A minibinder against a TetR family transcriptional regulator

The surface that the binder comes to cover is made of several helices and adjoining loops in the C-terminal part of a TetR family transcriptional regulator from Microbacteriaceae. The structures described here, and all effects on binding, are computed rather than measured.

Target sequence: MIEAPRSAASAAPGLRERRRRDTRRELATAALELFERKGLRHTTTEEIAEAAGISTRTFFRYAETKEHALFADDDGFDILVERVRDALDENIDVITAIERAHLKLIDDFDRESADRQSHALRVRRLVIAEPSLLAIALAADAERALVLLEIVTNADAAIGELQARTVLTAMGTAVRLSFDEWVIRVERGERVSVRSLHQQVLERLTAYFGR

Starting binder, 68 residues: SDDDRMSLPLAKLVLLLFFKNEGLSNDEIINPADNPKAAEVAAQLKRRFGDQFDDAFPALVEELREQQ

This is the structural model for those sequences.
Amino acid sequence: MIEAPRSAASAAPGLRERRRRDTRRELATAALELFERKGLRHTTTEEIAEAAGISTRTFFRYAETKEHALFADDDGFDILVERVRDALDENIDVITAIERAHLKLIDDFDRESADRQSHALRVRRLVIAEPSLLAIALAADAERALVLLEIVTNADAAIGELQARTVLTAMGTAVRLSFDEWVIRVERGERVSVRSLHQQVLERLTAYFGR
Amino acid sequence: SDDDRMSLPLAKLVLLLFFKNEGLSNDEIINPADNPKAAEVAAQLKRRFGDQFDDAFPALVEELREQQ
Repeated sequence: MIEAPRSAASAAPGLRERRRRDTRRELATAALELFERKGLRHTTTEEIAEAAGISTRTFFRYAETKEHALFADDDGFDILVERVRDALDENIDVITAIERAHLKLIDDFDRESADRQSHALRVRRLVIAEPSLLAIALAADAERALVLLEIVTNADAAIGELQARTVLTAMGTAVRLSFDEWVIRVERGERVSVRSLHQQVLERLTAYFGR
Repeated sequence: SDDDRMSLPLAKLVLLLFFKNEGLSNDEIINPADNPKAAEVAAQLKRRFGDQFDDAFPALVEELREQQ
């Protein structure tokens, strides 16, 4: 989820919203490049802000810490939730809505330029190597799981909480494994889509749980 | 369908998890009419998912039979 693609803005974003999105992207790129070159420990918030072309005060409007700056342009979950709520307003089943939103996130990523996909891979490398970055990623995953659980239970009282958690965990795991496997395959020199890996993971989970 | 439906792989997994969360075995899922609890779960899933259930449940049953 944290390495998930950076979604395009809604169909009618305002100029101010586009500028904030651009700033978030510049901040995340600056953090990534500095962390790769100097290491996380030797990089300061001031250096990241300067590289992104913003003041330190503006930096803290977008990121709590230098580590959070790496994730500043990760708005995929907020867009996913917006899509789910729109689908619920159209009376689409909440589980179906969440799955469709996840597939759109995956398909958007598969359509990204090579440069944007390379950015996601480089972020994932840092996350795996740095305990403080991994901790932020895991905390975000946990919070996102709670948001989705609340949406499901509010939309469909007949789904028991454990049932909802089980289904959502399987869905979320399938997405995370598909992106992690994509990283592994691309680093081996393979050309593969996240969408195809997602389908394979779902098939494996069904086979495993059906034993 | 495209806008209102889960993919078939996910639909099968979701149905399987609902049955397993109720403690039902593969045999009970394959033959739900033979077990009142399995029949009840199947009916609930049909109400919830409609045509998606009609497509996914036979595919799930076929997969479970192949694993036996």

Each design is made from the best one so far, called the reference, and compared with it. Mutations are always in the binder. The first reference is the starting sequence, which cannot be placed on the target with confidence.

1. In this binder, asparagine in place of Leu13 with tyrosine in place of Gln67 is predicted to reduce binding. Neither version docks convincingly, so contacts cannot explain the loss. Asparagine is polar and a poor helix former, which may matter in helix 1, but the change in helix 4 could also be responsible.

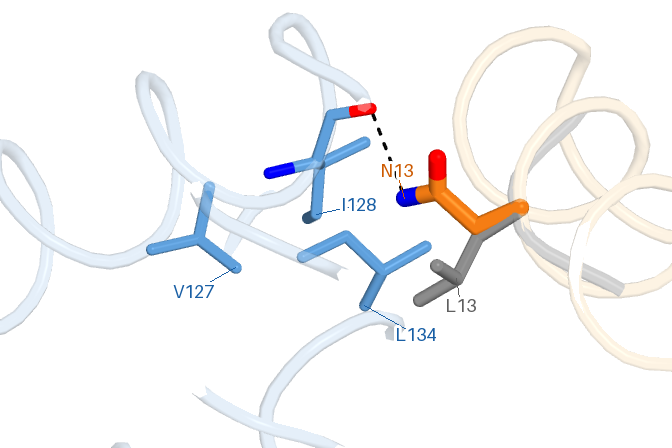
Asparagine in place of Leu13 near target Val127, Ile128 and Leu134, with the old binder laid onto the new pose, the old side chain gray, the new one orange and target residues blue. The close-ups each come from a single predicted structure, whose polar contacts are dashed; the text follows the consensus of the predictions, so the two can differ.

2. Swapping in alanine in place of Pro58 is expected to leave an equally good binder. Alanine usually suits a helix better than proline, but this change in helix 4 yields no well-defined complex.

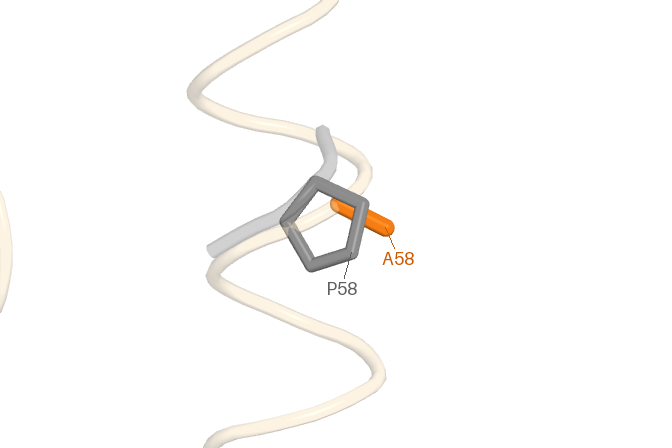
Alanine in place of Pro58, with no target residue close enough to be drawn.

3. Against the target, the variant with valine in place of Phe18 and isoleucine in place of Phe49 is predicted to perform on par with the reference. Aromatic rings in helices 1 and 3 give way to smaller, branched hydrophobic groups. With the placement still uncertain, the tie says little about what either position needs.

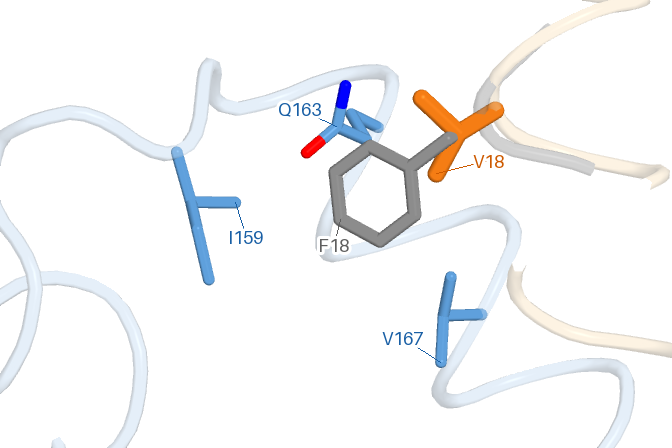
Valine in place of Phe18, with target Ile159, Gln163 and Val167.

4. Glutamine in place of Met6, together with tryptophan in place of Glu22, reduces computed binding. The N-terminal loop becomes more polar, while helix 1 exchanges a charge for a bulky ring. There are no trustworthy contacts to show which matters.

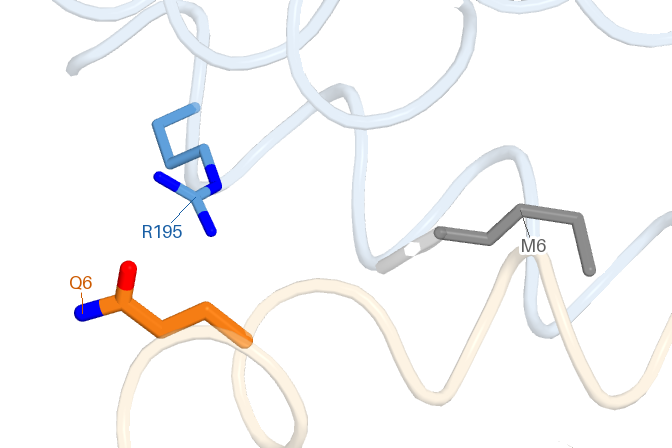
Glutamine in place of Met6 near target Arg195, with the old binder laid onto the new pose.

5. Swapping in glutamine in place of Leu13 and threonine in place of Glu22 is expected to give a weaker binder, again without a settled binding mode. Both polar replacements for Leu13 have now accompanied a loss, which suggests a need for a hydrophobic side chain. The same is true of both changes to Glu22, however, so the cause remains open.

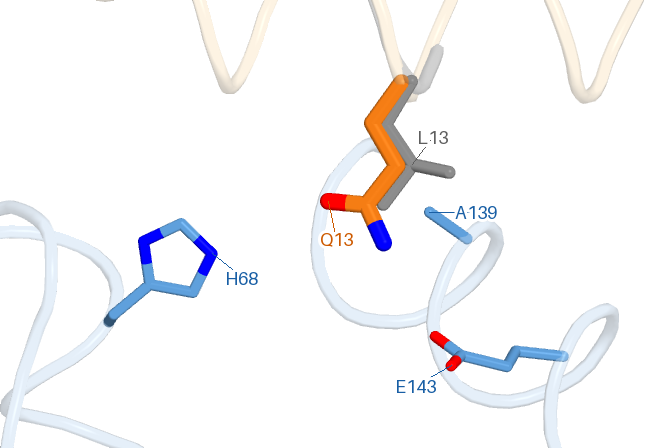
Glutamine in place of Leu13 near target His68, Ala139 and Glu143, with the old binder laid onto the new pose.

6. The variant with alanine in place of Leu17 performs worse than the reference in the predictions. This mutation stands alone, so the loss belongs to it. Alanine is comfortable in a helix, which points to the missing hydrophobic bulk as the likely cause, although no reliable interface confirms this.

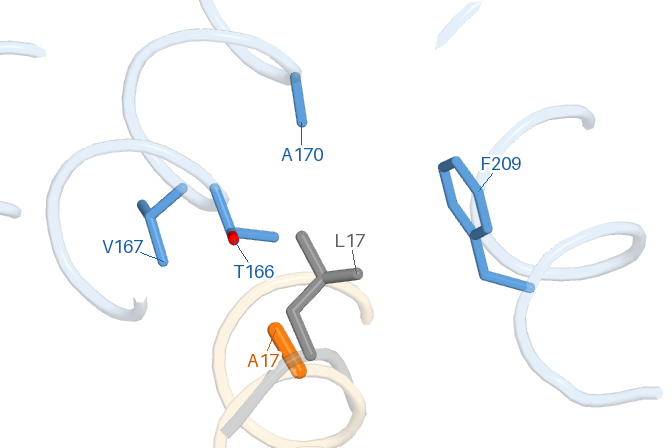
Alanine in place of Leu17, with target Thr166, Val167, Ala170 and Phe209.

7. In this binder, phenylalanine in place of Arg5 with aspartate in place of Glu63 does not appreciably alter predicted binding. The N-terminal loop loses a positive charge, and helix 4 keeps its negative charge on a shorter side chain. The binder still finds no definite seat.

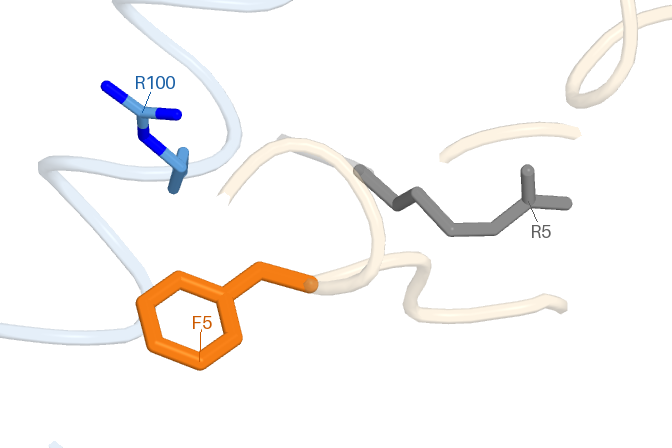
Phenylalanine in place of Arg5 near target Arg100, with the old binder laid onto the new pose.

8. Swapping in phenylalanine in place of Arg5 by itself should, by the computation, leave binding about the same. Docking remains uncertain. The result makes it unlikely that the previous tie concealed a gain and a loss cancelling each other.

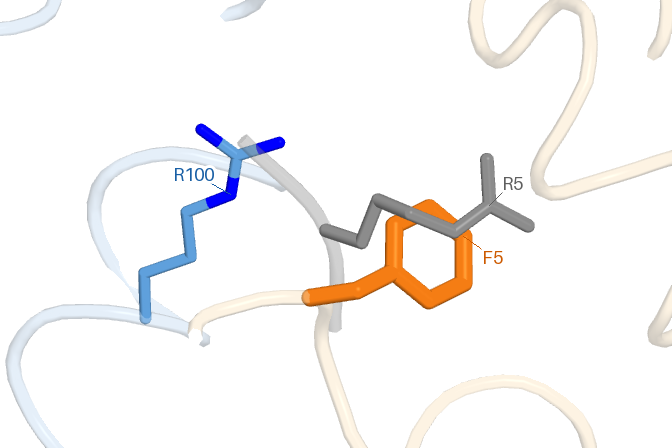
The lone mutation to phenylalanine in place of Arg5 near target Arg100, with the old binder laid onto the new pose.

9. Against the target, the variant with leucine in place of Asn21 and valine in place of Glu63 is predicted to perform better than the reference. A well-defined complex appears for the first time. Leu21, in helix 1, rests against target Gln163 and Thr166, whose side chains are polar but also offer carbon surface to a leucine. Val63, in helix 4, only grazes target Thr206. The contacts suggest a larger role for Leu21, though the mutations arrive together. Both are carried forward in the new reference.

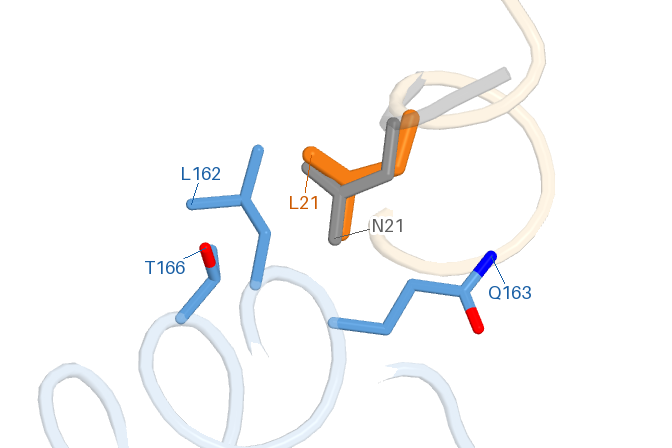
Leucine in place of Asn21, with target Leu162, Gln163 and Thr166.

10. Glutamine in place of Asn26 with threonine in place of Leu60 leaves modelled binding essentially unchanged. In helix 2, either amide forms a hydrogen bond to the backbone of target Gly210, so the extra length seems to be tolerated. Thr60 gives up the faint contact of Leu60 with target Thr206, while binder Val63 settles more closely against that residue. The reference stays as it is.

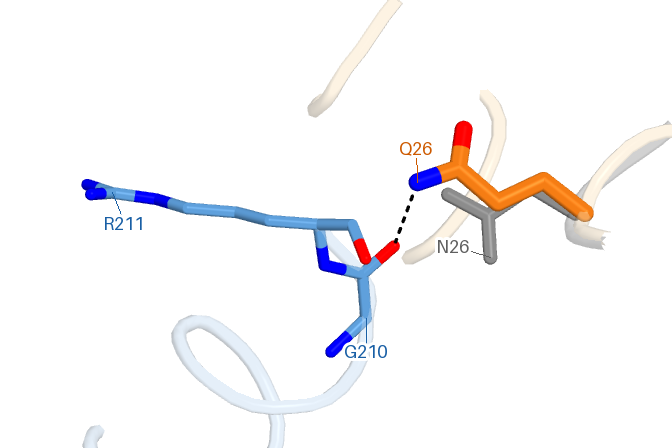
Glutamine in place of Asn26, with target Gly210 and Arg211.

11. Swapping in serine in place of Leu21 is expected to leave a weaker binder. The packing against target Gln163 and Thr166 is no longer established, and the whole complex becomes uncertain even though Val63 remains. Serine, like the original asparagine, is small and polar, so this position appears to need a larger nonpolar group.

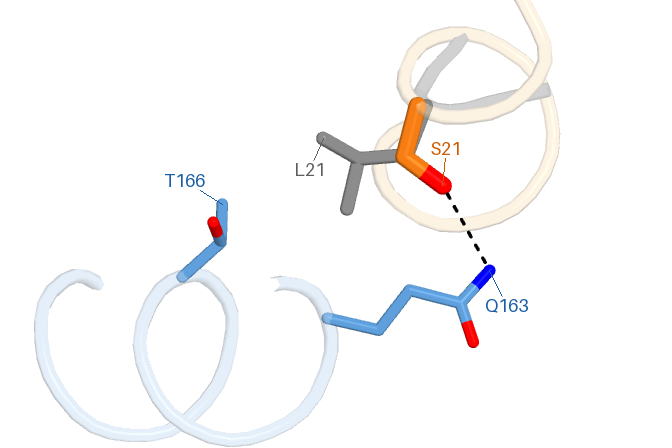
Serine in place of Leu21, with target Gln163 and Thr166.

12. The variant with proline in place of Ala33 is computed to perform on par with the reference. Neither residue makes lasting contact with the target. The position lies in a loop, which can plausibly accept the rigid ring without disturbing the interface.

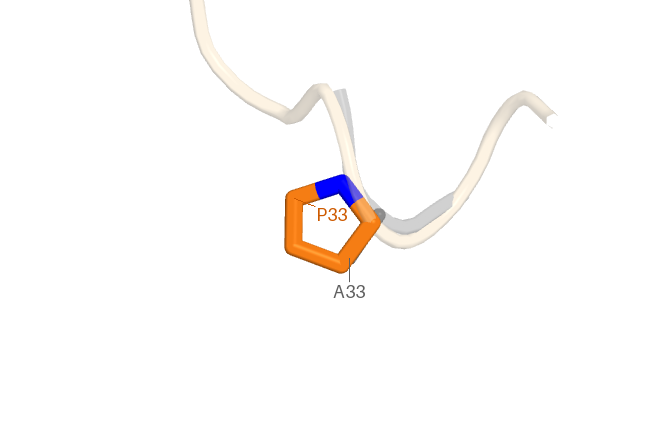
Proline in place of Ala33, with no target residue close enough to be drawn.

13. In this binder, asparagine in place of Leu13 with histidine in place of Arg48 sharply reduces predicted binding. In the reference, Leu13 packs against target Leu205 and Thr206. Arg48, in helix 3, lies against target Asp93 and Ile159 and forms a salt bridge with Asp156. The variant has no dependable placement. Asparagine is a poor match for a hydrophobic patch, and histidine is short and mostly uncharged at neutral pH, so either mutation, or both, could account for the loss.

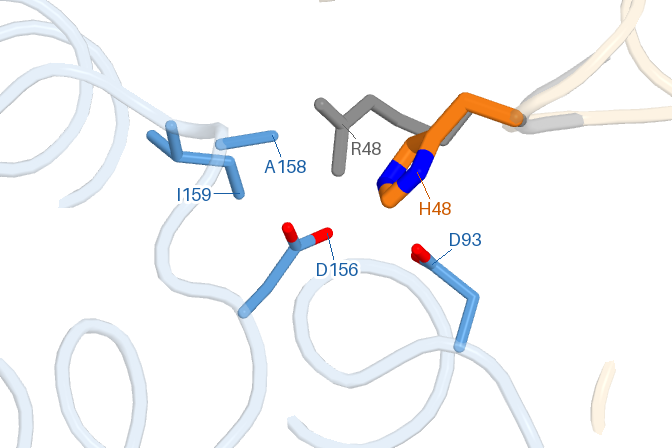
Histidine in place of Arg48 near target Asp93, Asp156, Ala158 and Ile159, with the variant laid onto the earlier design's pose.

14. Swapping in glutamate in place of Asp3 and lysine in place of Arg48 is predicted to give a much stronger binder. Position 3, in the N-terminal loop, only brushes target Arg100 before and after. Lys48 keeps the contact with Ile159 and the salt bridge to Asp156, and now pairs with Asp93 as well, perhaps because its compact charged tip fits better between the target's carboxylates. Elsewhere, binder Pro9, Leu17 and Leu21 gain packing against target Glu203, Thr166 and Leu162, respectively. Binder Met6 and Val14 lose their packing on target Glu99 and Ile95, and Gln52 loses its hydrogen bond to Thr96. Lysine is the likelier source of the gain, but it is not tested alone. Both mutations enter the reference.

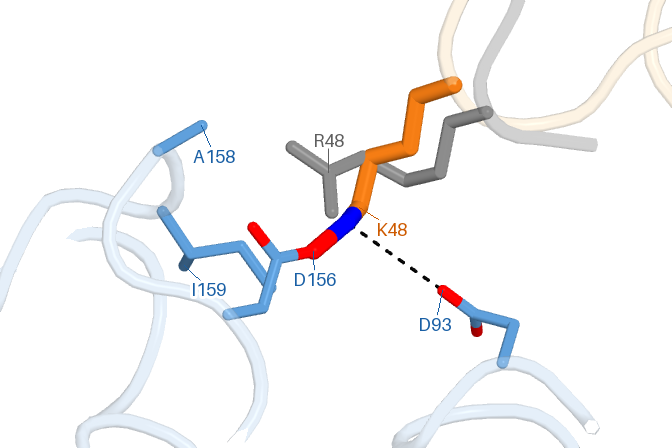
Lysine in place of Arg48, with target Asp93, Asp156, Ala158 and Ile159.

15. Against the target, the variant with alanine in place of Leu10 is predicted to perform better than the reference. Leu10, in helix 1, touches target Glu99, Met171 and Leu202, whereas alanine retains only Glu99. Binder Met6 and Val14 regain their packing on Glu99 and Ile95, and the backbone of Arg5 forms a hydrogen bond to target Arg100. In exchange, binder Asp4 loses a salt bridge to Arg100, and Pro9 and Leu17 lose their contacts with Glu203 and Thr166. The smaller side chain may let the helix seat more comfortably. Ala10 is carried forward.

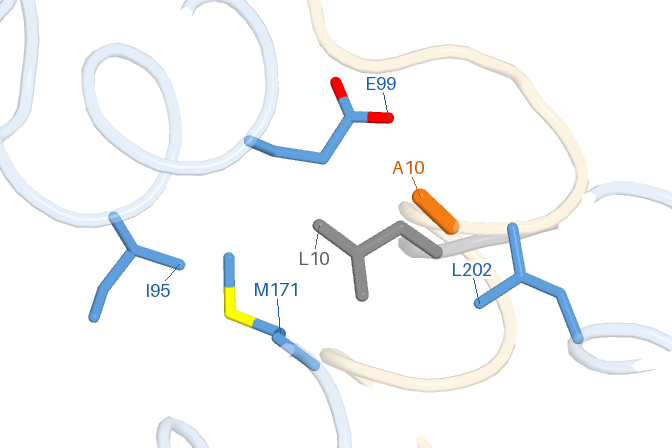
Alanine in place of Leu10, with target Ile95, Glu99, Met171 and Leu202.

16. Asparagine in place of Gln67 does not noticeably alter computed binding. Near the end of helix 4, glutamine lightly touches target Ala207, Gly210 and Arg211, while asparagine forms a hydrogen bond to the backbone of Ala207. Such a peripheral bond may do little more than replace one to water. The mutation is not kept.

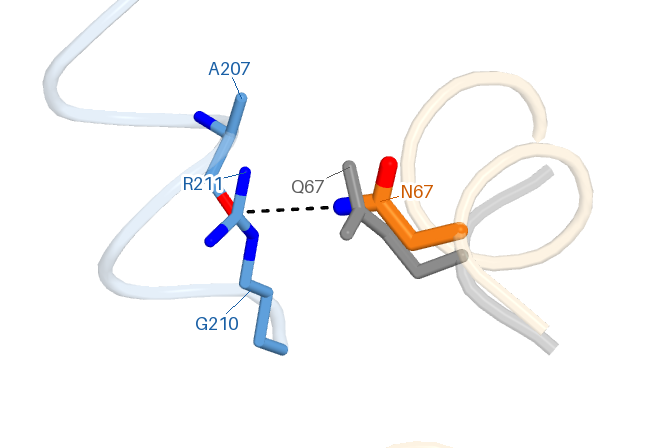
Asparagine in place of Gln67, with target Ala207, Gly210 and Arg211.

Design 15 is the best overall, with a confidently modelled interface and far better predicted binding than the start. It carries Glu3, Ala10, Leu21, Lys48 and Val63.

Final binder: SDEDRMSLPAAKLVLLLFFKLEGLSNDEIINPADNPKAAEVAAQLKRKFGDQFDDAFPALVEVLREQQ

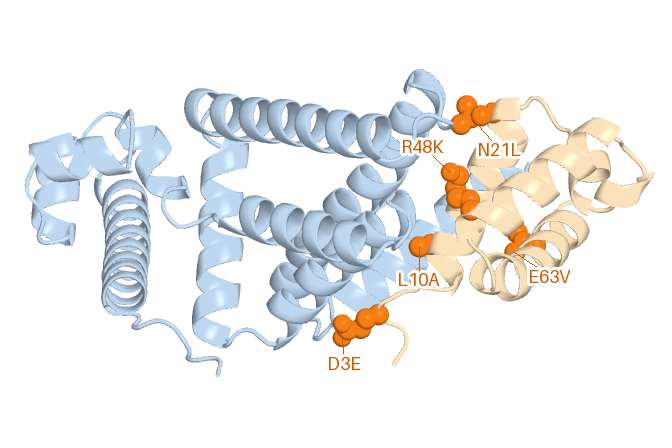
The whole final complex, with the target pale blue, the binder pale orange and the side chains that differ from the start as orange spheres.

For this target, the predictions favor a largely hydrophobic face on binder helix 1. Leu13, Leu16 and Leu17 gather around target Phe209, Val14 meets Ile95, Phe18 covers Ile159 and Val167, and Leu21 rests on Gln163 and Thr166. Single mutations support leucine at positions 17 and 21, and the smaller alanine at position 10. The case for Leu13 rests on its contacts and on paired mutations.

Beside this face, the predictions favor a flexible positive side chain at position 48, best lysine among those tried. In the final model it packs on target Ile159 and pairs with Asp156, though the bridge to Asp93 does not persist. Binder Phe49 adds packing against Asp93 and Ile95. Hydrogen bonds complete the rim, from binder Glu22, Asn26 and Gln52 to target Gln163, the Gly210 backbone and Thr96, respectively. Binder Asp4 remains close to the like charge of target Glu90, and the effect of removing it is untested.

The predictions argue against small polar residues at position 21, alanine at 17 and the bulk of leucine at 10, and less certainly against polar residues at 13 and histidine at 48. The changes tried at the peripheral positions 26, 33, 60 and 67 make little computed difference.